# Refining a minibinder against a Bacteroidota Fe-S-cluster oxidoreductase

Target oxidoreductase, possibly a single domain: MDKDLENLRELAQEKLQENKKYFQKLKKRTPKRLDLVVREIHEEEFERTDCLNCGNCCKTTSPMFTYKDIERIAKHLKMKVADFVAQYLRIDEDDFHVLQTSPCPFLDLNDNSCFIYDVRPKACAEYPHTNRKKFIQLANLTIKNTEVCPATYRILEELKKRLPQS

Starting 78-residue minibinder: QSERELVEEALERAVENLKRKFASKEEALERLQRYGEMIYLQFGDDDDDDEFDDFVVEIIDRVYNRVFLELLLAARRQ

Modelled complex:
Amino acid sequence: MDKDLENLRELAQEKLQENKKYFQKLKKRTPKRLDLVVREIHEEEFERTDCLNCGNCCKTTSPMFTYKDIERIAKHLKMKVADFVAQYLRIDEDDFHVLQTSPCPFLDLNDNSCFIYDVRPKACAEYPHTNRKKFIQLANLTIKNTEVCPATYRILEELKKRLPQS
Amino acid sequence: QSERELVEEALERAVENLKRKFASKEEALERLQRYGEMIYLQFGDDDDDDEFDDFVVEIIDRVYNRVFLELLLAARRQ
């Protein structure tokens, strides 16, 4: 396991109960400004963060593929849908289509670029989901993403500073 | 078939599957909460339909609370 990724996972685990409590309080009394504040932090973070320098999510996790994703990607690759599913995907424990392998087979390990970037799954295009309305609905996912994504870890730490919950 | 019906069907199918896959309703409930977040990601975030986003949140909460109540009632019969 990559030493930097292992260190991030440990930091995130140290914050796990704090983060769970934070979101419990935030759900109880959700500030009207929450989505605006999170978006501002997201934009500030990604002004200085280049995912090409990281690649952790592509190296260690899998996005969920919707049926529309599968059709679009298979068409782009000039494959039948059934062949694309058989070659690249499996059904996970929650019945979602996910990649069979890790790292992602579409990741170029030389520069962390994505071979299918223009048609990538919705989950990849929107990751880490910190720039959207109703952020509060994604509390558990956001906490989980802090174990893999340094940007998500930093976004959540900054959110706690700007919108503290006693 | 409307998007509302698709969301309802997806959640009900998930409840049936989770109940069959796991011996404990507590475990099924934890997985249902995670599944609900993924459903919200898939169907939510339509900026011109806040009522639909509210519906998705409401149905997820309603299904979650129903399963929780079933767990509570089953425990009291013991």
């Amino acid at each position: 396991m990559d030493k930097d990724l292992e260190n991030l996972r440990e930091l995130a685990q140290e914050k796990l109960q704090e983060n769970k409590k934070y979101f419990q309080k935030l759900k109880k009394r959700t500030p009207k400004r929450l989505d605006l504040v999170v978006r501002e932090i997201h934009e500030e973070e990604f002004e200085r963060t280049d995912c090409l320098n990281c690649g952790n999510c592509c190296k260690t996790t899998s996005p969920m593929f919707t049926y529309k994703d599968i059709e679009r990607i298979a068409k782009h690759l000039k494959m039948k849908v059934a062949d694309f599913v058989a070659q690249y995907l499996r059904i996970d424990e929650d019945d979602f289509h996910v990649l069979q392998t890790s790292p992602c087979p579409f990741l170029d390990l030389n520069d962390n670029s994505c071979f299918i970037y223009d048609v990538r799954p919705k989950a990849c295009a929107e990751y880490p989901h910190t720039n959207r309305k109703k952020f509060i609905q994604l509390a558990n996912l956001t906490i989980k993403n802090t174990e893999v994504c340094p940007a998500t870890y930093r976004i959540l730490e900054e959110l706690k500073k700007r919108l503290p919950q006693s | 078939q409307s998007e509302r019906e698709l969301v309802e069907e997806a959640l009900e199918r998930a409840v049936e599957n989770l109940k069959r896959k796991f011996a404990s309703k507590e475990e099924a409930l934890e997985r249902l909460q995670r599944y609900g977040e993924m459903i919200y990601l898939q169907f939510g975030d339509d900026d011109d339909d806040d009522e639909f986003d509210d519906f998705v949140v409401e149905i997820i909460d309603r299904v979650y609370n129903r399963v929780f109540l079933e767990l509570l009632l089953a425990a009291r019969r013991q």

The target site includes an acidic stretch from Asp92 to Asp95 beside Phe96, a basic loop spanning Arg132 to Lys134, and a helical face bearing Gln137, Leu138, Asn140 and Leu141. The binder meets it mainly with helix 2, the following loop and helix 3. Every structure and outcome here is computed, not measured.

## 1. Asn17→Arg/Tyr35→Val

For binding to the target, Asn17→Arg/Tyr35→Val is predicted to be beneficial. On helix 1, Asn17 only grazes target Asp95, whereas the longer, positive arginine forms a salt bridge with it and hydrogen-bonds to the backbone of target Glu93 and Asp94. On helix 2, Val35 rests against target Asp94, where tyrosine met Phe96. Either substitution could be responsible, and both enter the running best.

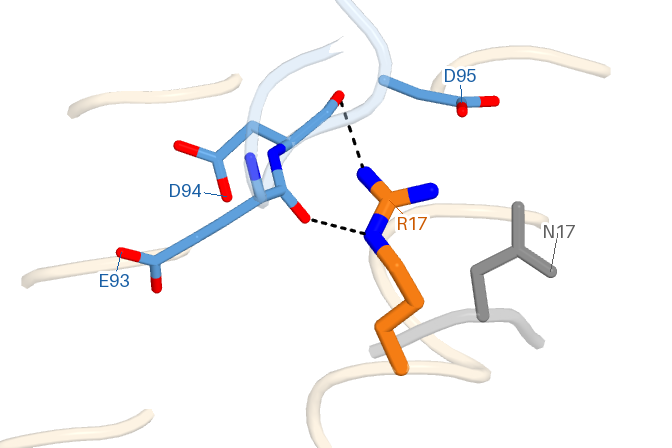
Asn17→Arg beside target Glu93, Asp94 and Asp95, with the old side chain gray, the new one orange and target residues blue. Here and below, any dashes link polar atoms that lie close in one sampled model; the text goes by what most predictions agree on, which may be fewer bonds.

## 2. Glu37→Met/Val57→Ala

Binding-wise, the Glu37→Met/Val57→Ala variant is predicted to be impaired. Glu37, on helix 2, hydrogen-bonds to target Asn140 and the backbone of Asn140 and Leu141. Methionine cannot replace these bonds and lies against target Met64 and His129 as the binder shifts. Ala57, on helix 3, also offers less surface to target Gln137, so the cause is uncertain. Neither is kept.

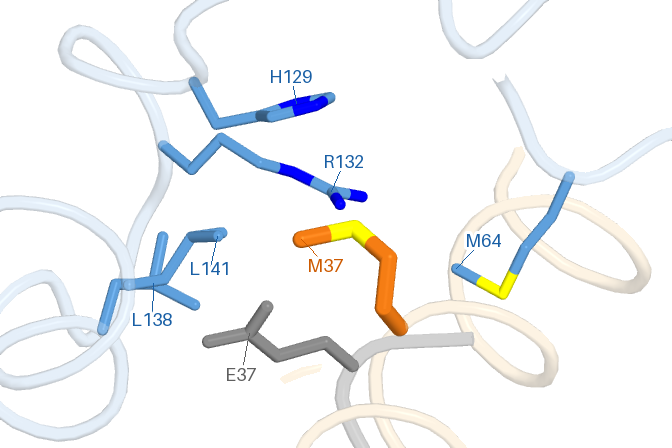
Glu37→Met near target Met64, His129 and Leu141, with the old binder overlaid on the new pose.

## 3. Tyr40→His

Judged against the running best, the Tyr40→His variant's modelled hold on the target is firmer. Tyr40, on helix 2, lies against target Lys134 and Gln137. His40 keeps the Gln137 contact and gains a backbone hydrogen bond with target Arg132, perhaps because a smaller ring lets the helix settle differently. It is carried forward.

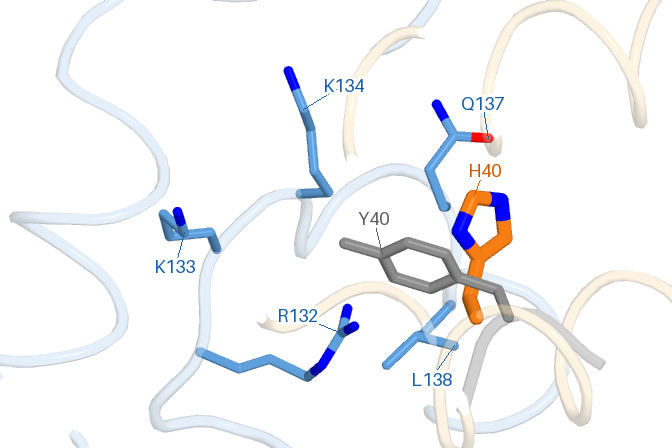
Tyr40→His among target Arg132, Lys134 and Gln137.

## 4. Asp45→Trp

Given Asp45→Trp, predicted binding stays level. In the binder's loop, Asp45 touches target Arg132 and sits near the like-charged Glu126. Tryptophan removes that repulsion, hydrogen-bonds to Glu126 and also reaches target Lys122. The contacts do not explain why this brings no gain, and Asp45 stays.

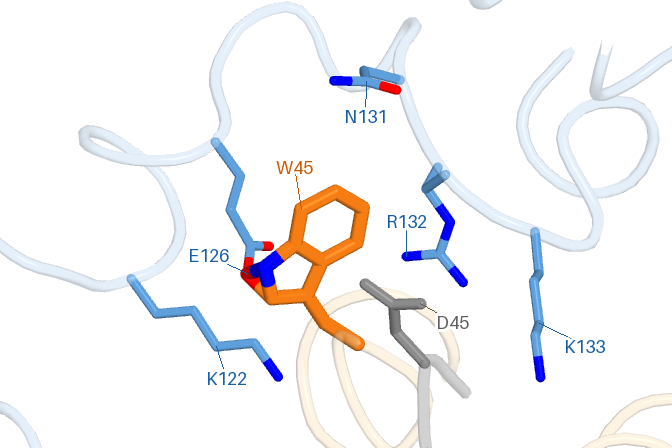
Asp45→Trp near target Lys122, Glu126 and Arg132.

## 5. Glu37→Tyr

Glu37→Tyr seems to hurt predicted binding severely. The glutamate's hydrogen bonds to the backbone of target Asn140 and Leu141 disappear, and the ring reaches toward target Met64 and hydrogen-bonds to His129. The binder shifts, as it did with methionine, suggesting that a bulky, uncharged side chain fits poorly here. Glu37 remains.

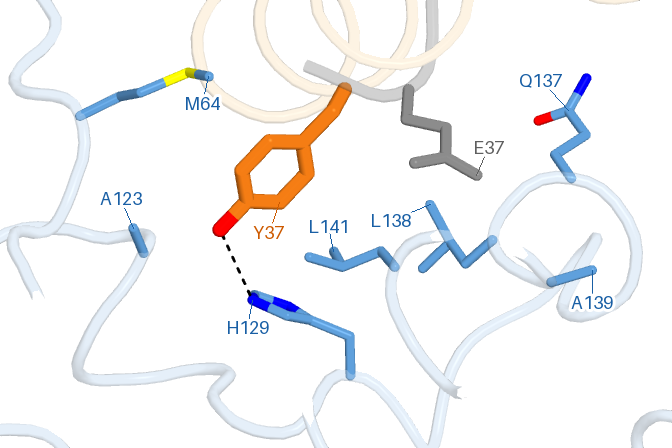
Glu37→Tyr near target Met64, His129 and Leu141.

## 6. Asp61→Ser

For binding, Asp61→Ser is predicted to be highly detrimental. The candidate cannot be placed reliably on the target and is dropped. Asp61, on helix 3, only brushes target Gln137, so its contacts do not account for the loss.

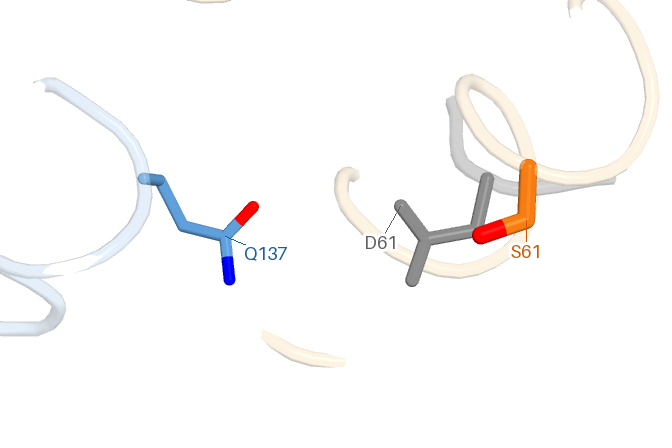
Asp61→Ser near target Gln137, with the variant overlaid on the earlier pose.

## 7. Met38→Pro/Asp50→Glu

The Met38→Pro/Asp50→Glu variant is expected to be badly impaired in binding, and has no dependable bound arrangement. Met38 normally nestles against target Phe96 and Leu141, while Asp50, on helix 3, pairs with target Lys133. Glutamate keeps the charge, whereas proline removes a long hydrophobic side chain and may distort helix 2. Proline is the likelier cause, though it is not tested alone. Both are discarded.

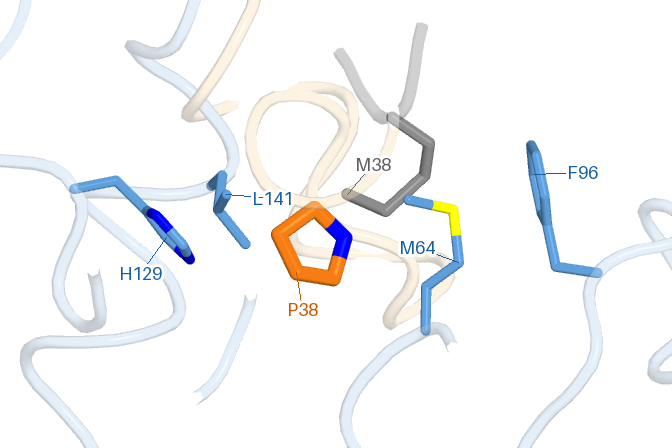
Met38→Pro near target Phe96 and Leu141, with the variant overlaid on the earlier pose.

## 8. His40→Phe/Gly44→Thr

Against the running best, the His40→Phe/Gly44→Thr variant's computed hold is firmer. Phe40 gives up histidine's backbone hydrogen bond but spreads across target Arg132, Lys134, Gln137 and Leu138, whose aliphatic portions suit a nonpolar ring. In the loop, Gly44 scarcely reaches target Arg132, while Thr44 hydrogen-bonds to it and makes a backbone hydrogen bond with target Lys122. Their contributions cannot be separated, and both are kept.

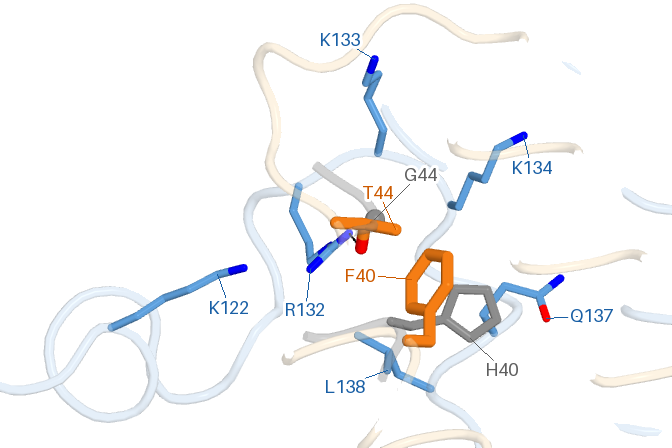
His40→Phe/Gly44→Thr beside target Lys122, Arg132, Lys134, Gln137 and Leu138.

## 9. Ala23→Ser/Glu37→Asp/Asp48→Thr

Given Ala23→Ser/Glu37→Asp/Asp48→Thr, predicted binding rises. Loop position 23 makes no lasting target contact, and Thr48 retains the loop's backbone hydrogen bond with target Lys133. The shorter Asp37 loses glutamate's hydrogen bonds around target Asn140, so those are evidently dispensable. Meanwhile, binder Gln33 bonds to Asn140 and binder Arg34 pairs with target Asp92, which may compensate. No single substitution can be credited, and all three join the running best.

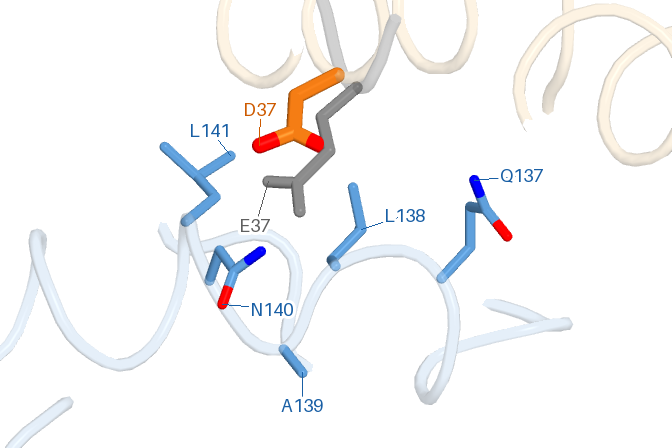
Glu37→Asp near target Gln137, Asn140 and Leu141.

## 10. Phe40→Ile/Leu41→Ala/Asp50→Asn

Phe40→Ile/Leu41→Ala/Asp50→Asn appears to hurt modelled binding greatly, leaving the binder's placement uncertain. It removes the ring at 40, trims the helix 2 leucine that touches target His129, Arg132 and Leu138, and neutralizes a partner of target Lys133. Any of these losses could matter, and none of the substitutions is retained.

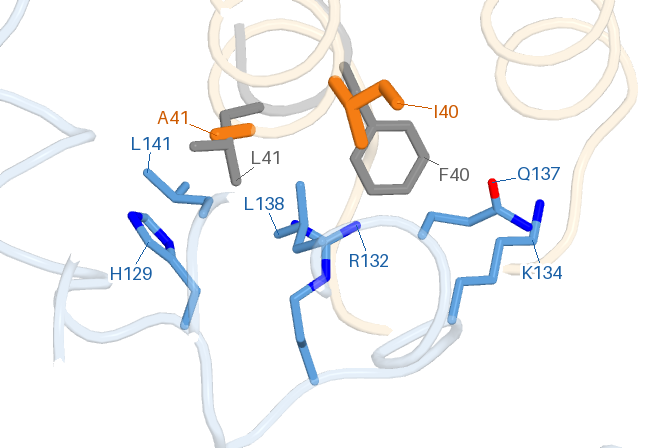
Phe40→Ile/Leu41→Ala near target His129, Arg132, Lys134 and Leu138.

## 11. Arg17→Gln/Phe40→Asn/Asp54→Ile

For binding, Arg17→Gln/Phe40→Asn/Asp54→Ile is computed to be strongly detrimental. Gln17 still touches target Asp95 but cannot form a salt bridge, and Ile54 forfeits helix 3's charge pairing with target Lys134. Asn40 hydrogen-bonds to target Arg132 and Gln137 but covers less surface than the ring. The new bonds apparently cannot offset the combined losses, and the candidate is set aside.

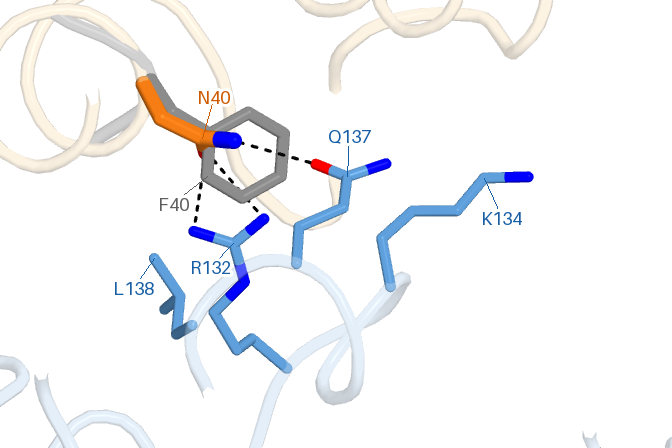
Phe40→Asn among target Arg132, Lys134, Gln137 and Leu138.

## 12. Leu72→Ala

Binding-wise, the Leu72→Ala variant is predicted to be essentially unchanged. Neither side chain at this helix 3 position stays in contact with the target, which fits the result. Leu72 is retained.

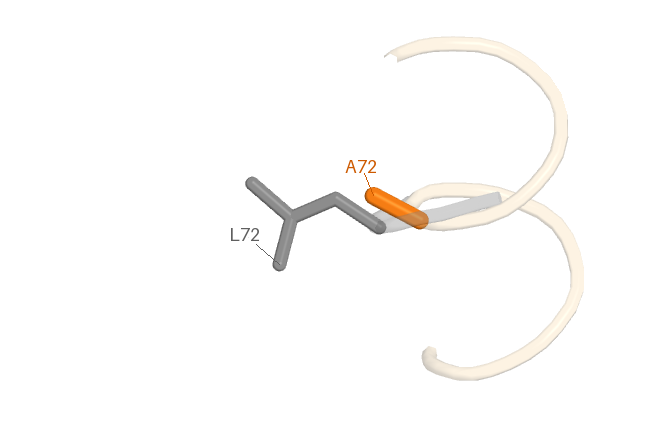
Leu72→Ala, with no target residue close enough to draw.

## 13. Glu30→Gln/Asp46→Asn

The Glu30→Gln/Asp46→Asn variant's modelled hold is neither firmer nor looser than that of the running best. Position 30, on helix 2, has no persistent target partner. In the loop, Asn46 loses the salt bridge to target Arg39, keeps a hydrogen bond to the backbone of target Lys133, and adds a bond to the Asn131 backbone and contact with Arg132. The trade may simply balance, and neither substitution is adopted.

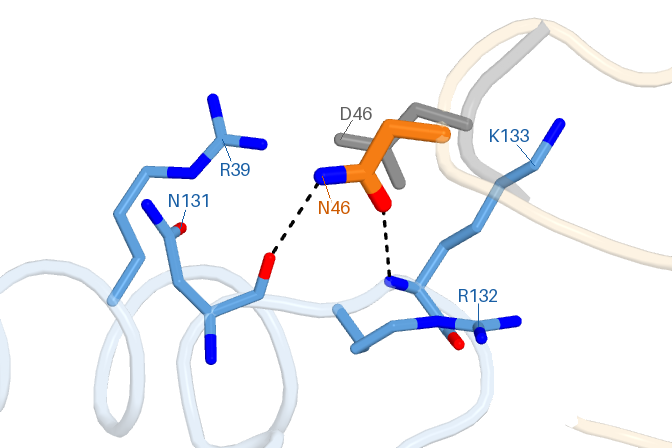
Asp46→Asn near target Arg39, Asn131, Arg132 and Lys133.

## 14. Arg34→Gln/Phe40→Leu/Thr48→Asp

Given Arg34→Gln/Phe40→Leu/Thr48→Asp, expected binding drops. Gln34 loses helix 2's salt bridges to target Asp92 and Asp94. Leu40 still meets target Gln137 and Leu138 but no longer covers Arg132 and Lys134. Asp48 preserves the backbone bond with target Lys133, so the other two substitutions are the more plausible causes. The running best stands.

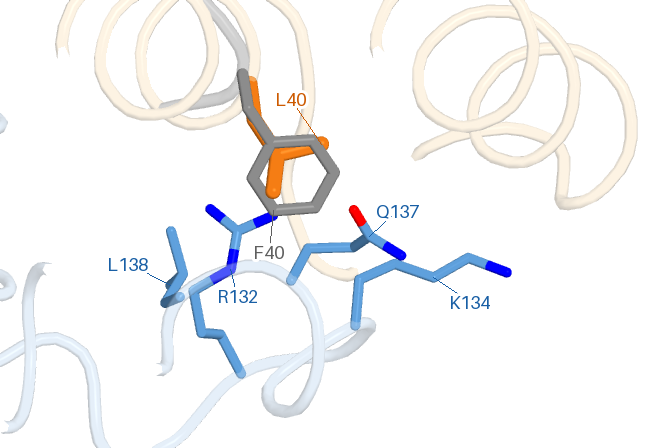
Phe40→Leu among target Arg132, Lys134, Gln137 and Leu138.

## 15. Arg13→Ile/Leu41→Val

Arg13→Ile/Leu41→Val seems to hurt predicted binding. On helix 1, Ile13 loses arginine's faint contact with target Asp95. Val41 still touches target His129 and Leu138 but falls short of Arg132, and its β-branched shape is less suited to a helix. Valine may therefore be the cause, but it is not isolated. Neither is kept.

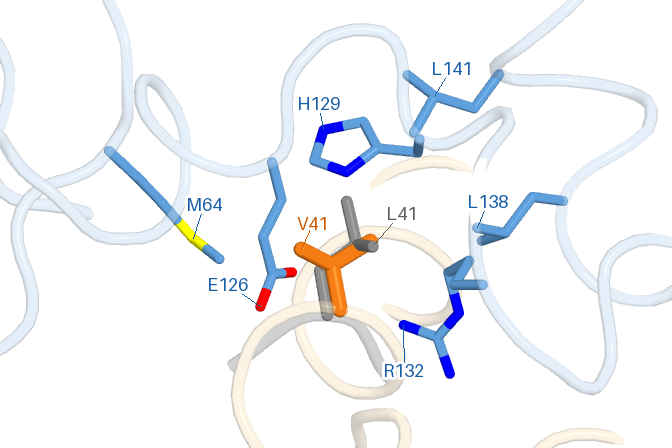
Leu41→Val near target His129, Arg132 and Leu138.

## 16. Arg31→Lys

For binding, Arg31→Lys is predicted to be neutral. On helix 2, arginine forms salt bridges with target Glu93 and Asp94, while lysine pairs only with Glu93. Keeping a positive charge here appears sufficient. Arg31 stays.

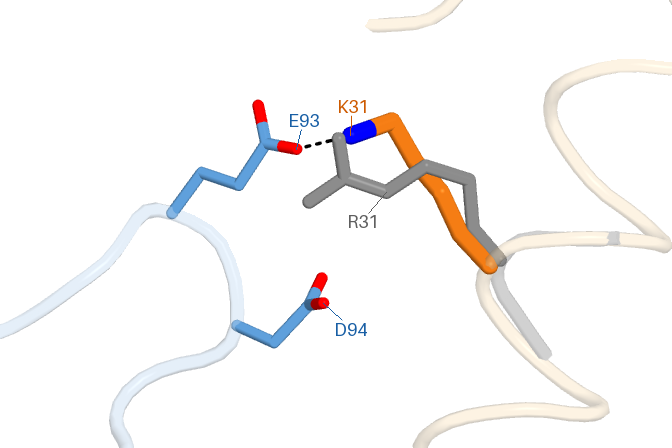
Arg31→Lys beside target Glu93 and Asp94.

## 17. Arg13→Asn/Gln33→Asp

The Arg13→Asn/Gln33→Asp variant's computed binding is about the same. Asn13 gives up only a marginal contact with target Asp95. On helix 2, Asp33 lies less snugly against target Asn140 than glutamine does but preserves the hydrogen bond, which may be what counts. Neither is carried forward.

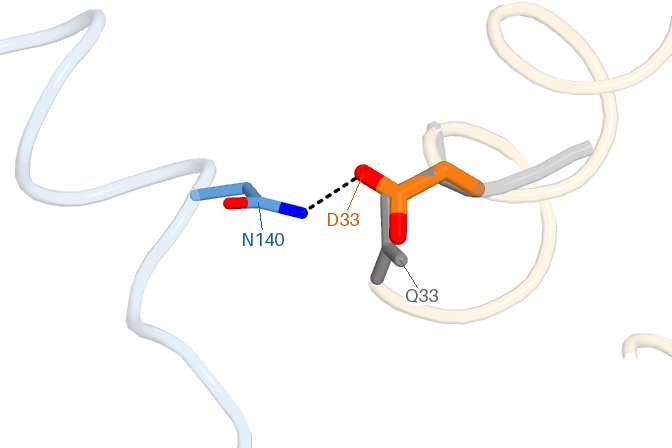
Gln33→Asp beside target Asn140.

## The resulting design

The best design overall is candidate 9, which carries Asn17→Arg/Ala23→Ser/Tyr35→Val/Glu37→Asp/Tyr40→Phe/Gly44→Thr/Asp48→Thr. It is predicted to bind far better than the starting design, with a confidently modelled interface.

Its sequence: QSERELVEEALERAVERLKRKFSSKEEALERLQRVGDMIFLQFTDDDTDDEFDDFVVEIIDRVYNRVFLELLLAARRQ

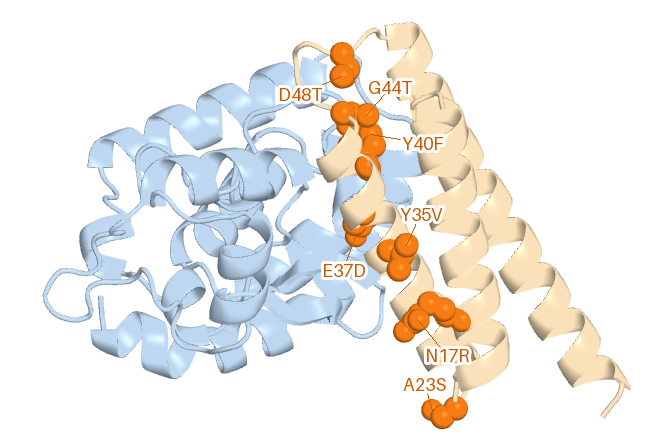
The whole final complex, with the target pale blue, the binder pale orange and side chains that differ from the start as orange spheres.

## What this target wants

The predictions favor charge complementarity on either side of a hydrophobic center. Binder Arg17, Arg34 and either arginine or lysine at 31 face the target's acidic stretch from Asp92 to Asp95. Binder Asp50, Asp53 and Asp54 face target Lys133 and Lys134.

Between them, the favored binder has Val35 and Met38 against target Phe96, an aromatic ring at 40 over target Arg132, Lys134, Gln137 and Leu138, and a full-length leucine at 41 beside target His129. Hydrogen bonds come from Thr44 and its neighbors in the loop, and from a polar residue at 33 that meets target Asn140. Position 37 does best with an acidic side chain, and the short aspartate is enough.

The predictions disfavor bulky, uncharged residues at 37 and, for reasons the contacts leave open, serine in place of Asp61. Proline at 38, a nonaromatic residue at 40, a smaller one at 41, and loss of charge at 17, 34, 50 or 54 also look best avoided, although each is tested only alongside other substitutions.